# Editing a nanobody against ribosomal protein bS6

The target is the bacterial small ribosomal subunit protein bS6.

Target sequence: MSEGGNLRKYELMVIHRPATAEDDVRSHIEEVNKAISDVGTLTTTDFWGKRRFAYEIEKVNEGFYSVFDFEGDNDLLDTLNRSLTLHDAVMRHKIVRMDEN

Starting nanobody, numbered sequentially along the chain: QVQLQESGGGLVQPGGSLRLSCAASGFTLSNYDMYWVRQAPEKGLEWVSTIYGLNGITYYKDSVKGRFTVSRDNAKNTLYLQMNSLKPEDAAQYYCAKGPPADSPSGIVDLGSDYRGQGTQVTVSS

All structures and outcomes here are computed predictions, not measurements.

## Trial 1: Asp103Val, Val109Ile

Our model suggests that Asp103Val with Val109Ile, both in CDR3, greatly hinders recognition of the target. Originally, Asp103 packs against target Tyr55, while Val109 pairs its backbone with the target's Ile95–Arg97 strand and touches Val96 there. The variant cannot be placed reliably, so the cause is unclear.

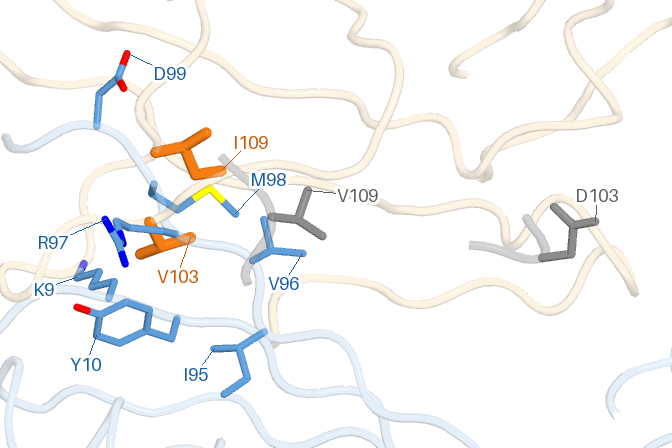
Asp103Val and Val109Ile overlaid on the earlier pose near target Ile95–Arg97, with old side chains gray, new ones orange and target residues blue. In every panel, a dashed line is a polar contact in that particular model; the text follows the consensus of the predictions, so the two can differ.

## Trial 2: Ile57Tyr, Asp103Gly

Ile57Tyr in CDR2 and Asp103Gly in CDR3 likely make a far poorer binder than the starting design. Ile57 rests against target Trp48, Arg51 and Tyr65. Tyrosine might crowd them, and glycine might loosen CDR3, but no dependable pose emerges to check either idea.

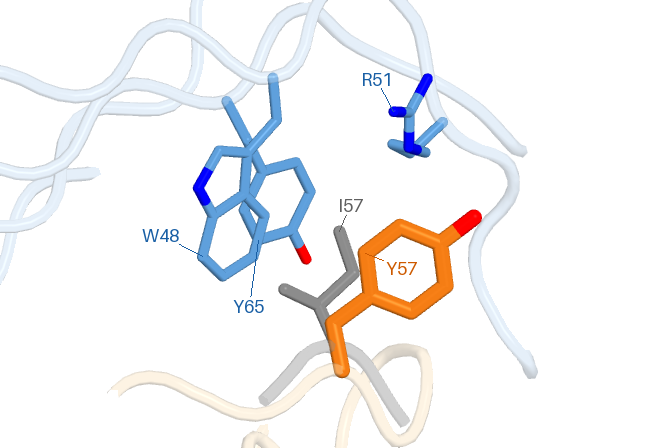
Ile57Tyr beside target Trp48, Arg51 and Tyr65.

## Trial 3: Asn55Thr, Ile57Arg

The CDR2 pair Asn55Thr and Ile57Arg likely disfavors complex formation. Threonine loses asparagine's hydrogen bond to target Tyr65. Arginine leaves isoleucine's largely aromatic patch and bonds to the backbone of target Ala54, apparently a poor exchange.

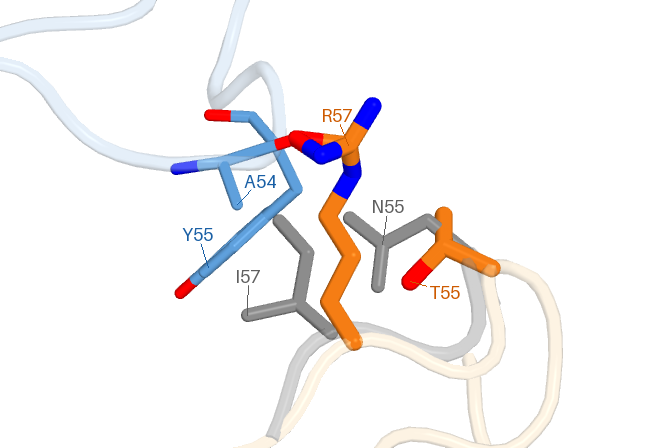
Asn55Thr and Ile57Arg near target Ala54 and Tyr55, with the old binder overlaid on the new pose.

## Trial 4: Asn31Glu, Gly53Ala, Leu111Ile

With Asn31Glu, Gly53Ala and Leu111Ile, one in each CDR, the nanobody is probably a better binder. Binder positions 31 and 53 only graze the target, before and after. Ile111 keeps leucine's contact with target Val96, adds Met98 and pairs its backbone with Arg97. Beta-branched residues suit extended strands, which may explain the gain, though no edit is tested alone. All three carry forward.

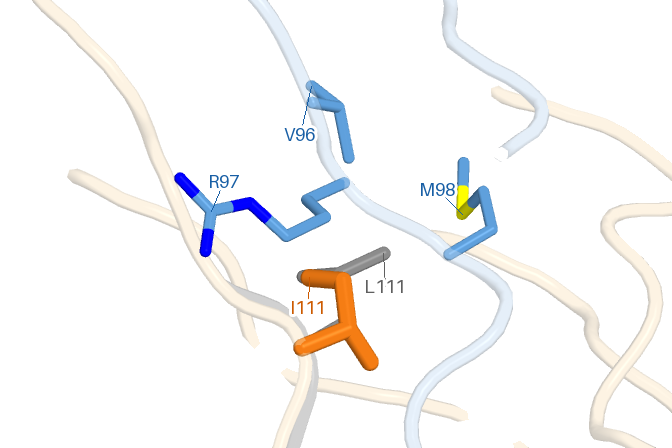
Leu111Ile beside target Val96, Arg97 and Met98.

## Trial 5: Pro101Asp, Ala102Met

Our model suggests that Pro101Asp with Ala102Met, in CDR3, enhances recognition. Position 101 keeps its backbone hydrogen bond to target Lys94. Where alanine packs only against target Tyr55, methionine also reaches Ile15 and Lys94 and makes a backbone hydrogen bond to Arg92. Its long, flexible side chain plausibly fills unused hydrophobic space. Both edits join the best design so far.

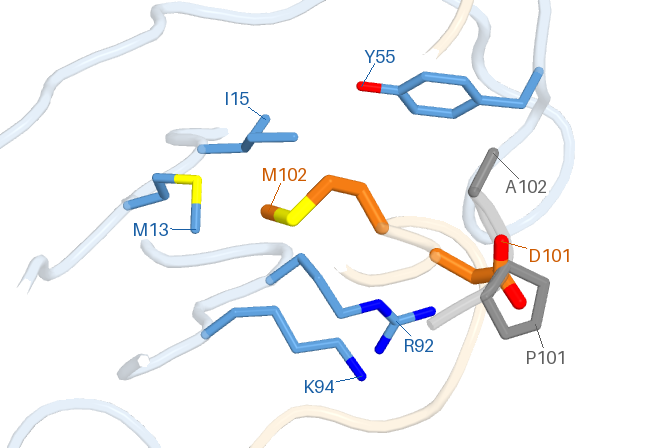
Pro101Asp and Ala102Met near target Ile15, Tyr55, Arg92 and Lys94.

## Trial 6: Glu31Ile, Tyr52Met, Ser106Glu

Glu31Ile, Tyr52Met and Ser106Glu likely give a much poorer binder than the best design so far. Beforehand, Glu31 touches target Ala54, Tyr52 in CDR2 hydrogen-bonds to target Glu11, and Ser106 in CDR3 to target His93. Glutamate may be too large for serine's place, but the new pose is too uncertain to tell.

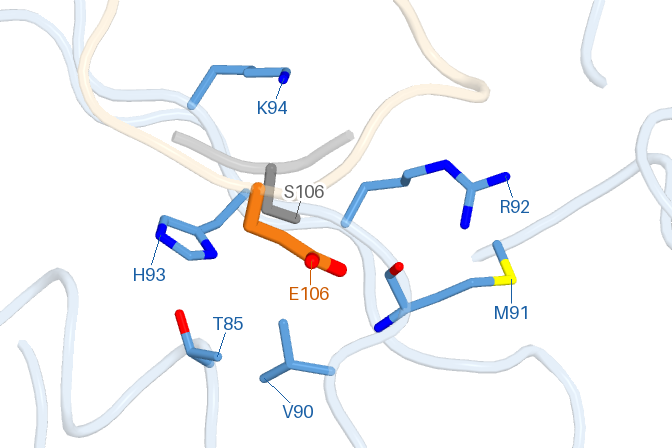
Ser106Glu near target Thr85, Arg92 and His93.

## Trial 7: Pro100Asp, Asp110Gln

Combining Pro100Asp and Asp110Gln in CDR3 likely disfavors complex formation. Position 100 trades packing against target Met13, Lys94 and Val96 for a salt bridge to Lys94. Gln110 still touches target Arg97 but loses the salt bridge, and the pose shifts. The new charge pair apparently cannot repay these losses.

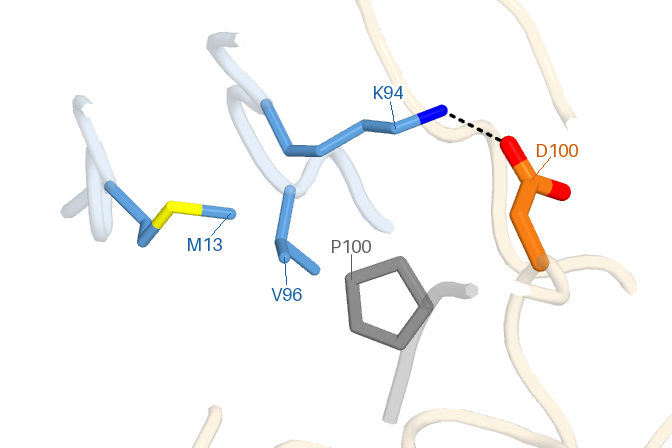
Pro100Asp beside target Met13, Lys94 and Val96.

## Trial 8: Tyr35Asn, Val109Thr

With Tyr35Asn and Val109Thr, the nanobody is probably a far worse binder. In CDR1, Tyr35 hydrogen-bonds to target Glu11 and touches Met98, while the shorter asparagine makes no lasting contact. Thr109 preserves strand pairing but loses packing against target Val96, perhaps because a hydroxyl replaces a methyl group.

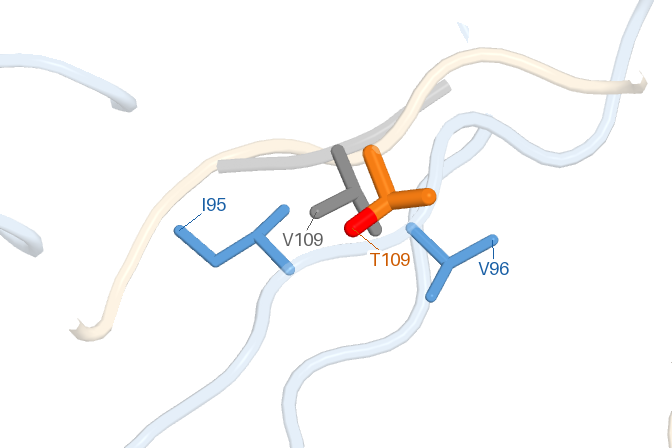
Val109Thr beside target Ile95 and Val96.

## Trial 9: Asn55Asp, Met102Pro, Pro105Asn

Our model suggests that Asn55Asp, Met102Pro and Pro105Asn together strongly hinder recognition. Position 55 swaps contact with target Trp48 for a salt bridge to Arg51, and position 105 keeps its backbone bond to target Lys94. Of methionine's partners, Pro102 retains only target Tyr55, a plausible source of the decline.

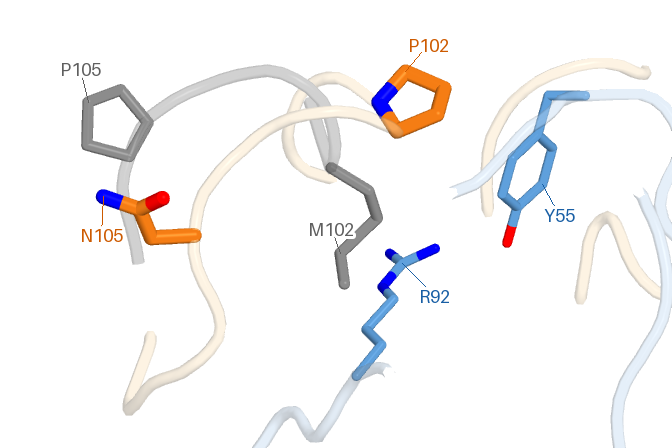
Met102Pro and Pro105Asn near target Tyr55 and Arg92, with the old binder overlaid on the new pose.

## Trial 10: Tyr52Trp, Leu54Ser, Ser104Asp

Tyr52Trp, Leu54Ser and Ser104Asp likely yield a poorer binder than the best design so far. Trp52 lies against target Asp46, Trp48 and Val67 without tyrosine's bond to Glu11. Nearby, the small, polar Ser54 gives up leucine's packing against target Phe53 and Tyr65. In CDR3, Asp104 loses serine's hydrogen bond to target Lys94 and, despite its charge, forms no salt bridge.

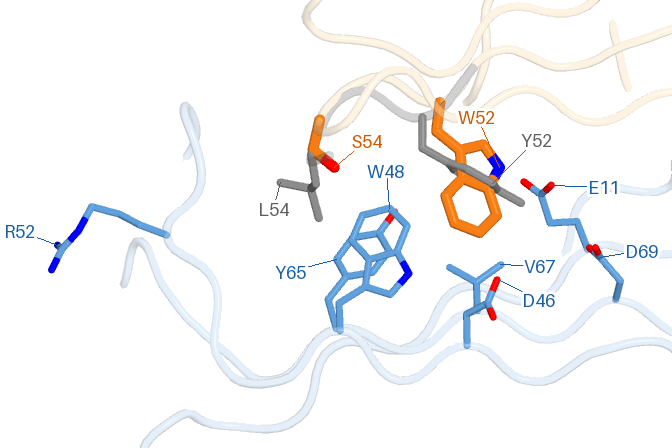
Tyr52Trp and Leu54Ser near target Glu11, Asp46, Trp48 and Tyr65.

## Trial 11: Val109Ile, Asp110Arg

Val109Ile with Asp110Arg likely disfavors complex formation strongly. Ile109 keeps the backbone pairing but loses contact with target Val96. Arg110 replaces the salt bridge to target Arg97 with two neighboring positive charges, which presumably repel.

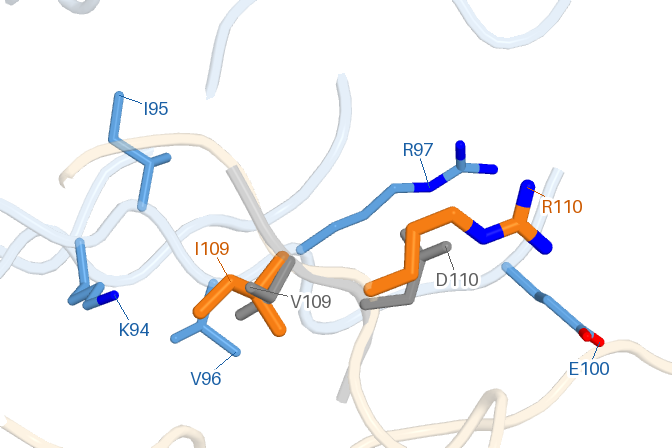
Val109Ile and Asp110Arg along target Ile95, Val96 and Arg97.

## Trial 12: Glu31Arg, Ser106Thr

With Glu31Arg and Ser106Thr, the nanobody is probably a much worse binder. Position 31 moves its contact from target Ala54 to Tyr55. Thr106 touches target Thr85 and His93 and makes a backbone bond to Lys94, but loses serine's hydrogen bonds to His93. Even an added methyl group may disturb this stretch of CDR3.

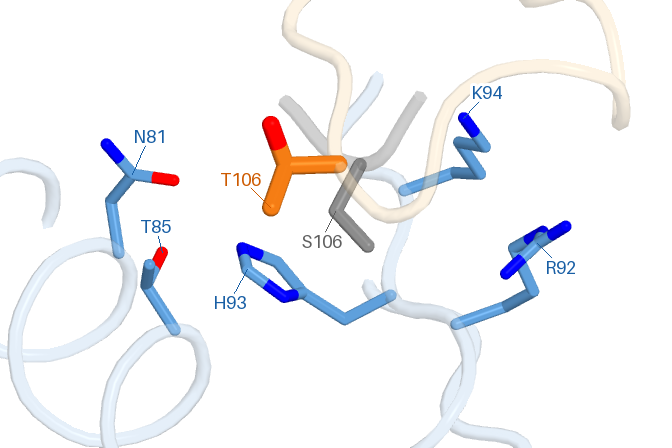
Ser106Thr near target Thr85, His93 and Lys94.

## Trial 13: Tyr52Arg, Leu54Met, Ser106Ala

Our model suggests that Tyr52Arg, Leu54Met and Ser106Ala together hinder recognition. Arg52 forms salt bridges with target Glu11 and Asp69, and Met54 lies against target Trp48, Arg51 and Tyr65. However, Ala106 lacks serine's hydroxyl, and both it and binder Gly107 stop hydrogen-bonding to target His93. Those losses may outweigh the new salt bridges.

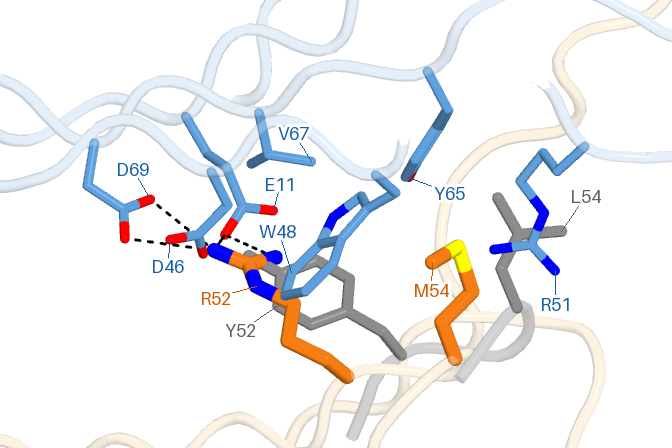
Tyr52Arg and Leu54Met near target Glu11, Trp48, Arg51 and Asp69.

## Trial 14: Leu29Phe, Tyr52Ala

Leu29Phe and Tyr52Ala likely make a better binder than the best design so far. Position 29, in CDR1, has no stable target contact either way, and Ala52 gives up tyrosine's contacts with target Glu11, Trp48 and Val67. These direct contacts do not explain the gain.

Removing the ring may let neighbors settle: binder Glu31 now bonds to the backbone of target Ala54, binder Asp33 touches target Met13, and binder Tyr59 switches its hydrogen bond from target Asp46 to Asp69. Both edits carry forward.

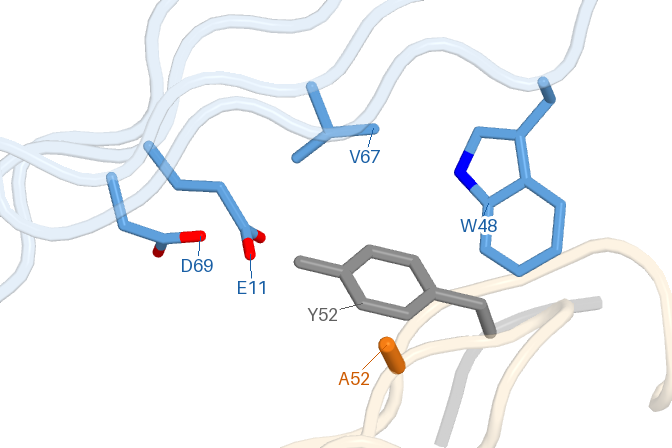
Tyr52Ala near target Glu11, Trp48, Val67 and Asp69.

## Trial 15: Gly107Arg, Ile108Val

The CDR3 pair Gly107Arg and Ile108Val likely disfavors complex formation by a wide margin. Gly107 pairs its backbone with target His93 and Ile95, while Ile108 touches target Ile95 and the helix residues Leu77 and Asn81. Arginine may obstruct the pairing and valine may fall short of the helix, though no trustworthy pose confirms this.

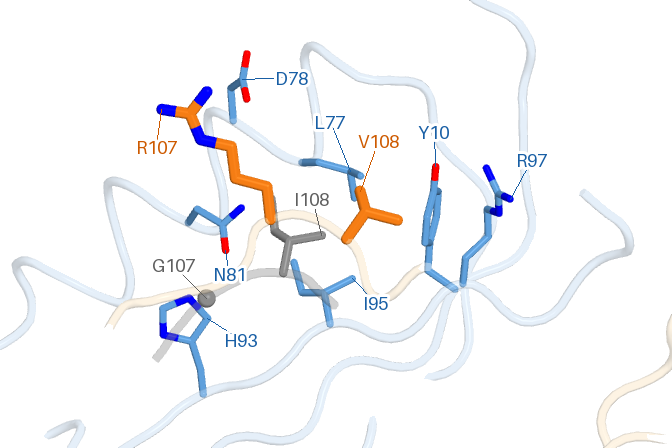
Gly107Arg and Ile108Val near target Leu77, Asn81, His93 and Ile95.

## Trial 16: Glu31Asp, Met102Ala

With Glu31Asp and Met102Ala, the nanobody is probably a far worse binder. The shorter Asp31 loses the hydrogen bond to target Ala54. Met102 by now packs against target Met13, Ile15, Tyr55 and Arg92–Lys94, of which alanine keeps only Tyr55. Lost reach at either position could be responsible.

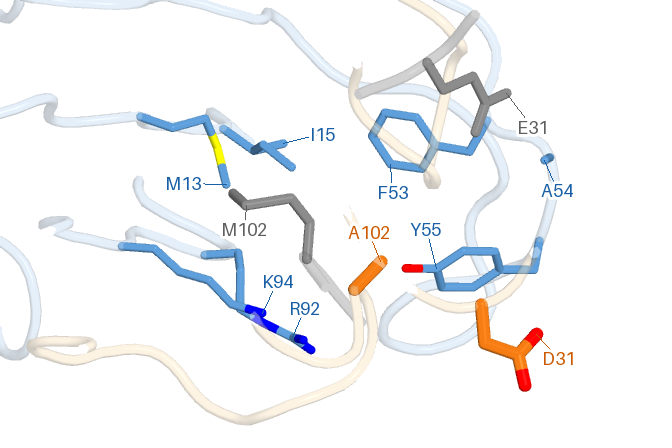
Glu31Asp and Met102Ala near target Met13, Ile15, Ala54 and Tyr55.

## The final design

The best design overall comes from trial 14 and is predicted to bind far better than the start, with a confidently modelled interface. It carries Leu29Phe, Asn31Glu, Tyr52Ala, Gly53Ala, Pro101Asp, Ala102Met and Leu111Ile.

Final sequence: QVQLQESGGGLVQPGGSLRLSCAASGFTFSEYDMYWVRQAPEKGLEWVSTIAALNGITYYKDSVKGRFTVSRDNAKNTLYLQMNSLKPEDAAQYYCAKGPDMDSPSGIVDIGSDYRGQGTQVTVSS

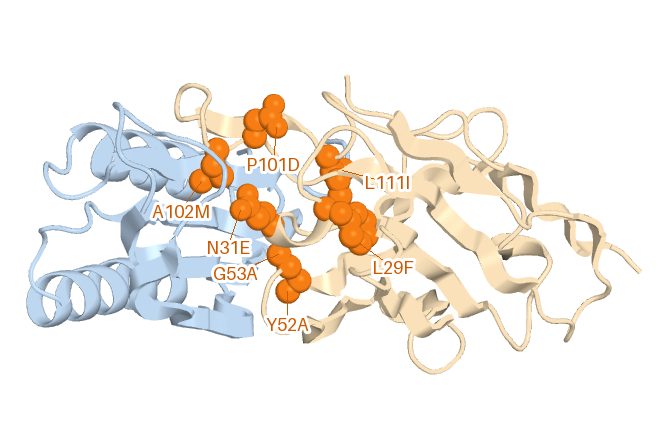
The final complex, with the target pale blue, the binder pale orange and side chains that differ from the start as orange spheres.

## What this target wants from a binder

Because every trial combines edits, preferences at single positions are inferences. The predictions favor a CDR3 that pairs its backbone with the target's His93–Arg97 strand. On the binder, that means a small hydrogen-bonding serine at 106, glycine at 107, nonpolar beta-branched residues at 108, 109 and 111, and an acid at 110 facing target Arg97. They also favor proline at 100 and a long hydrophobic side chain at 102, reaching target Met13, Ile15 and Tyr55.

Outside CDR3, they favor glutamate at 31 reaching target Ala54, tyrosine at 35 bonding to target Glu11, and a small residue at 52.

The predictions argue against a positive charge at binder position 110, a short side chain at 102, even conservative replacements of Ser106 or Val109, and salt bridges gained at the expense of CDR3's packing or hydrogen bonds.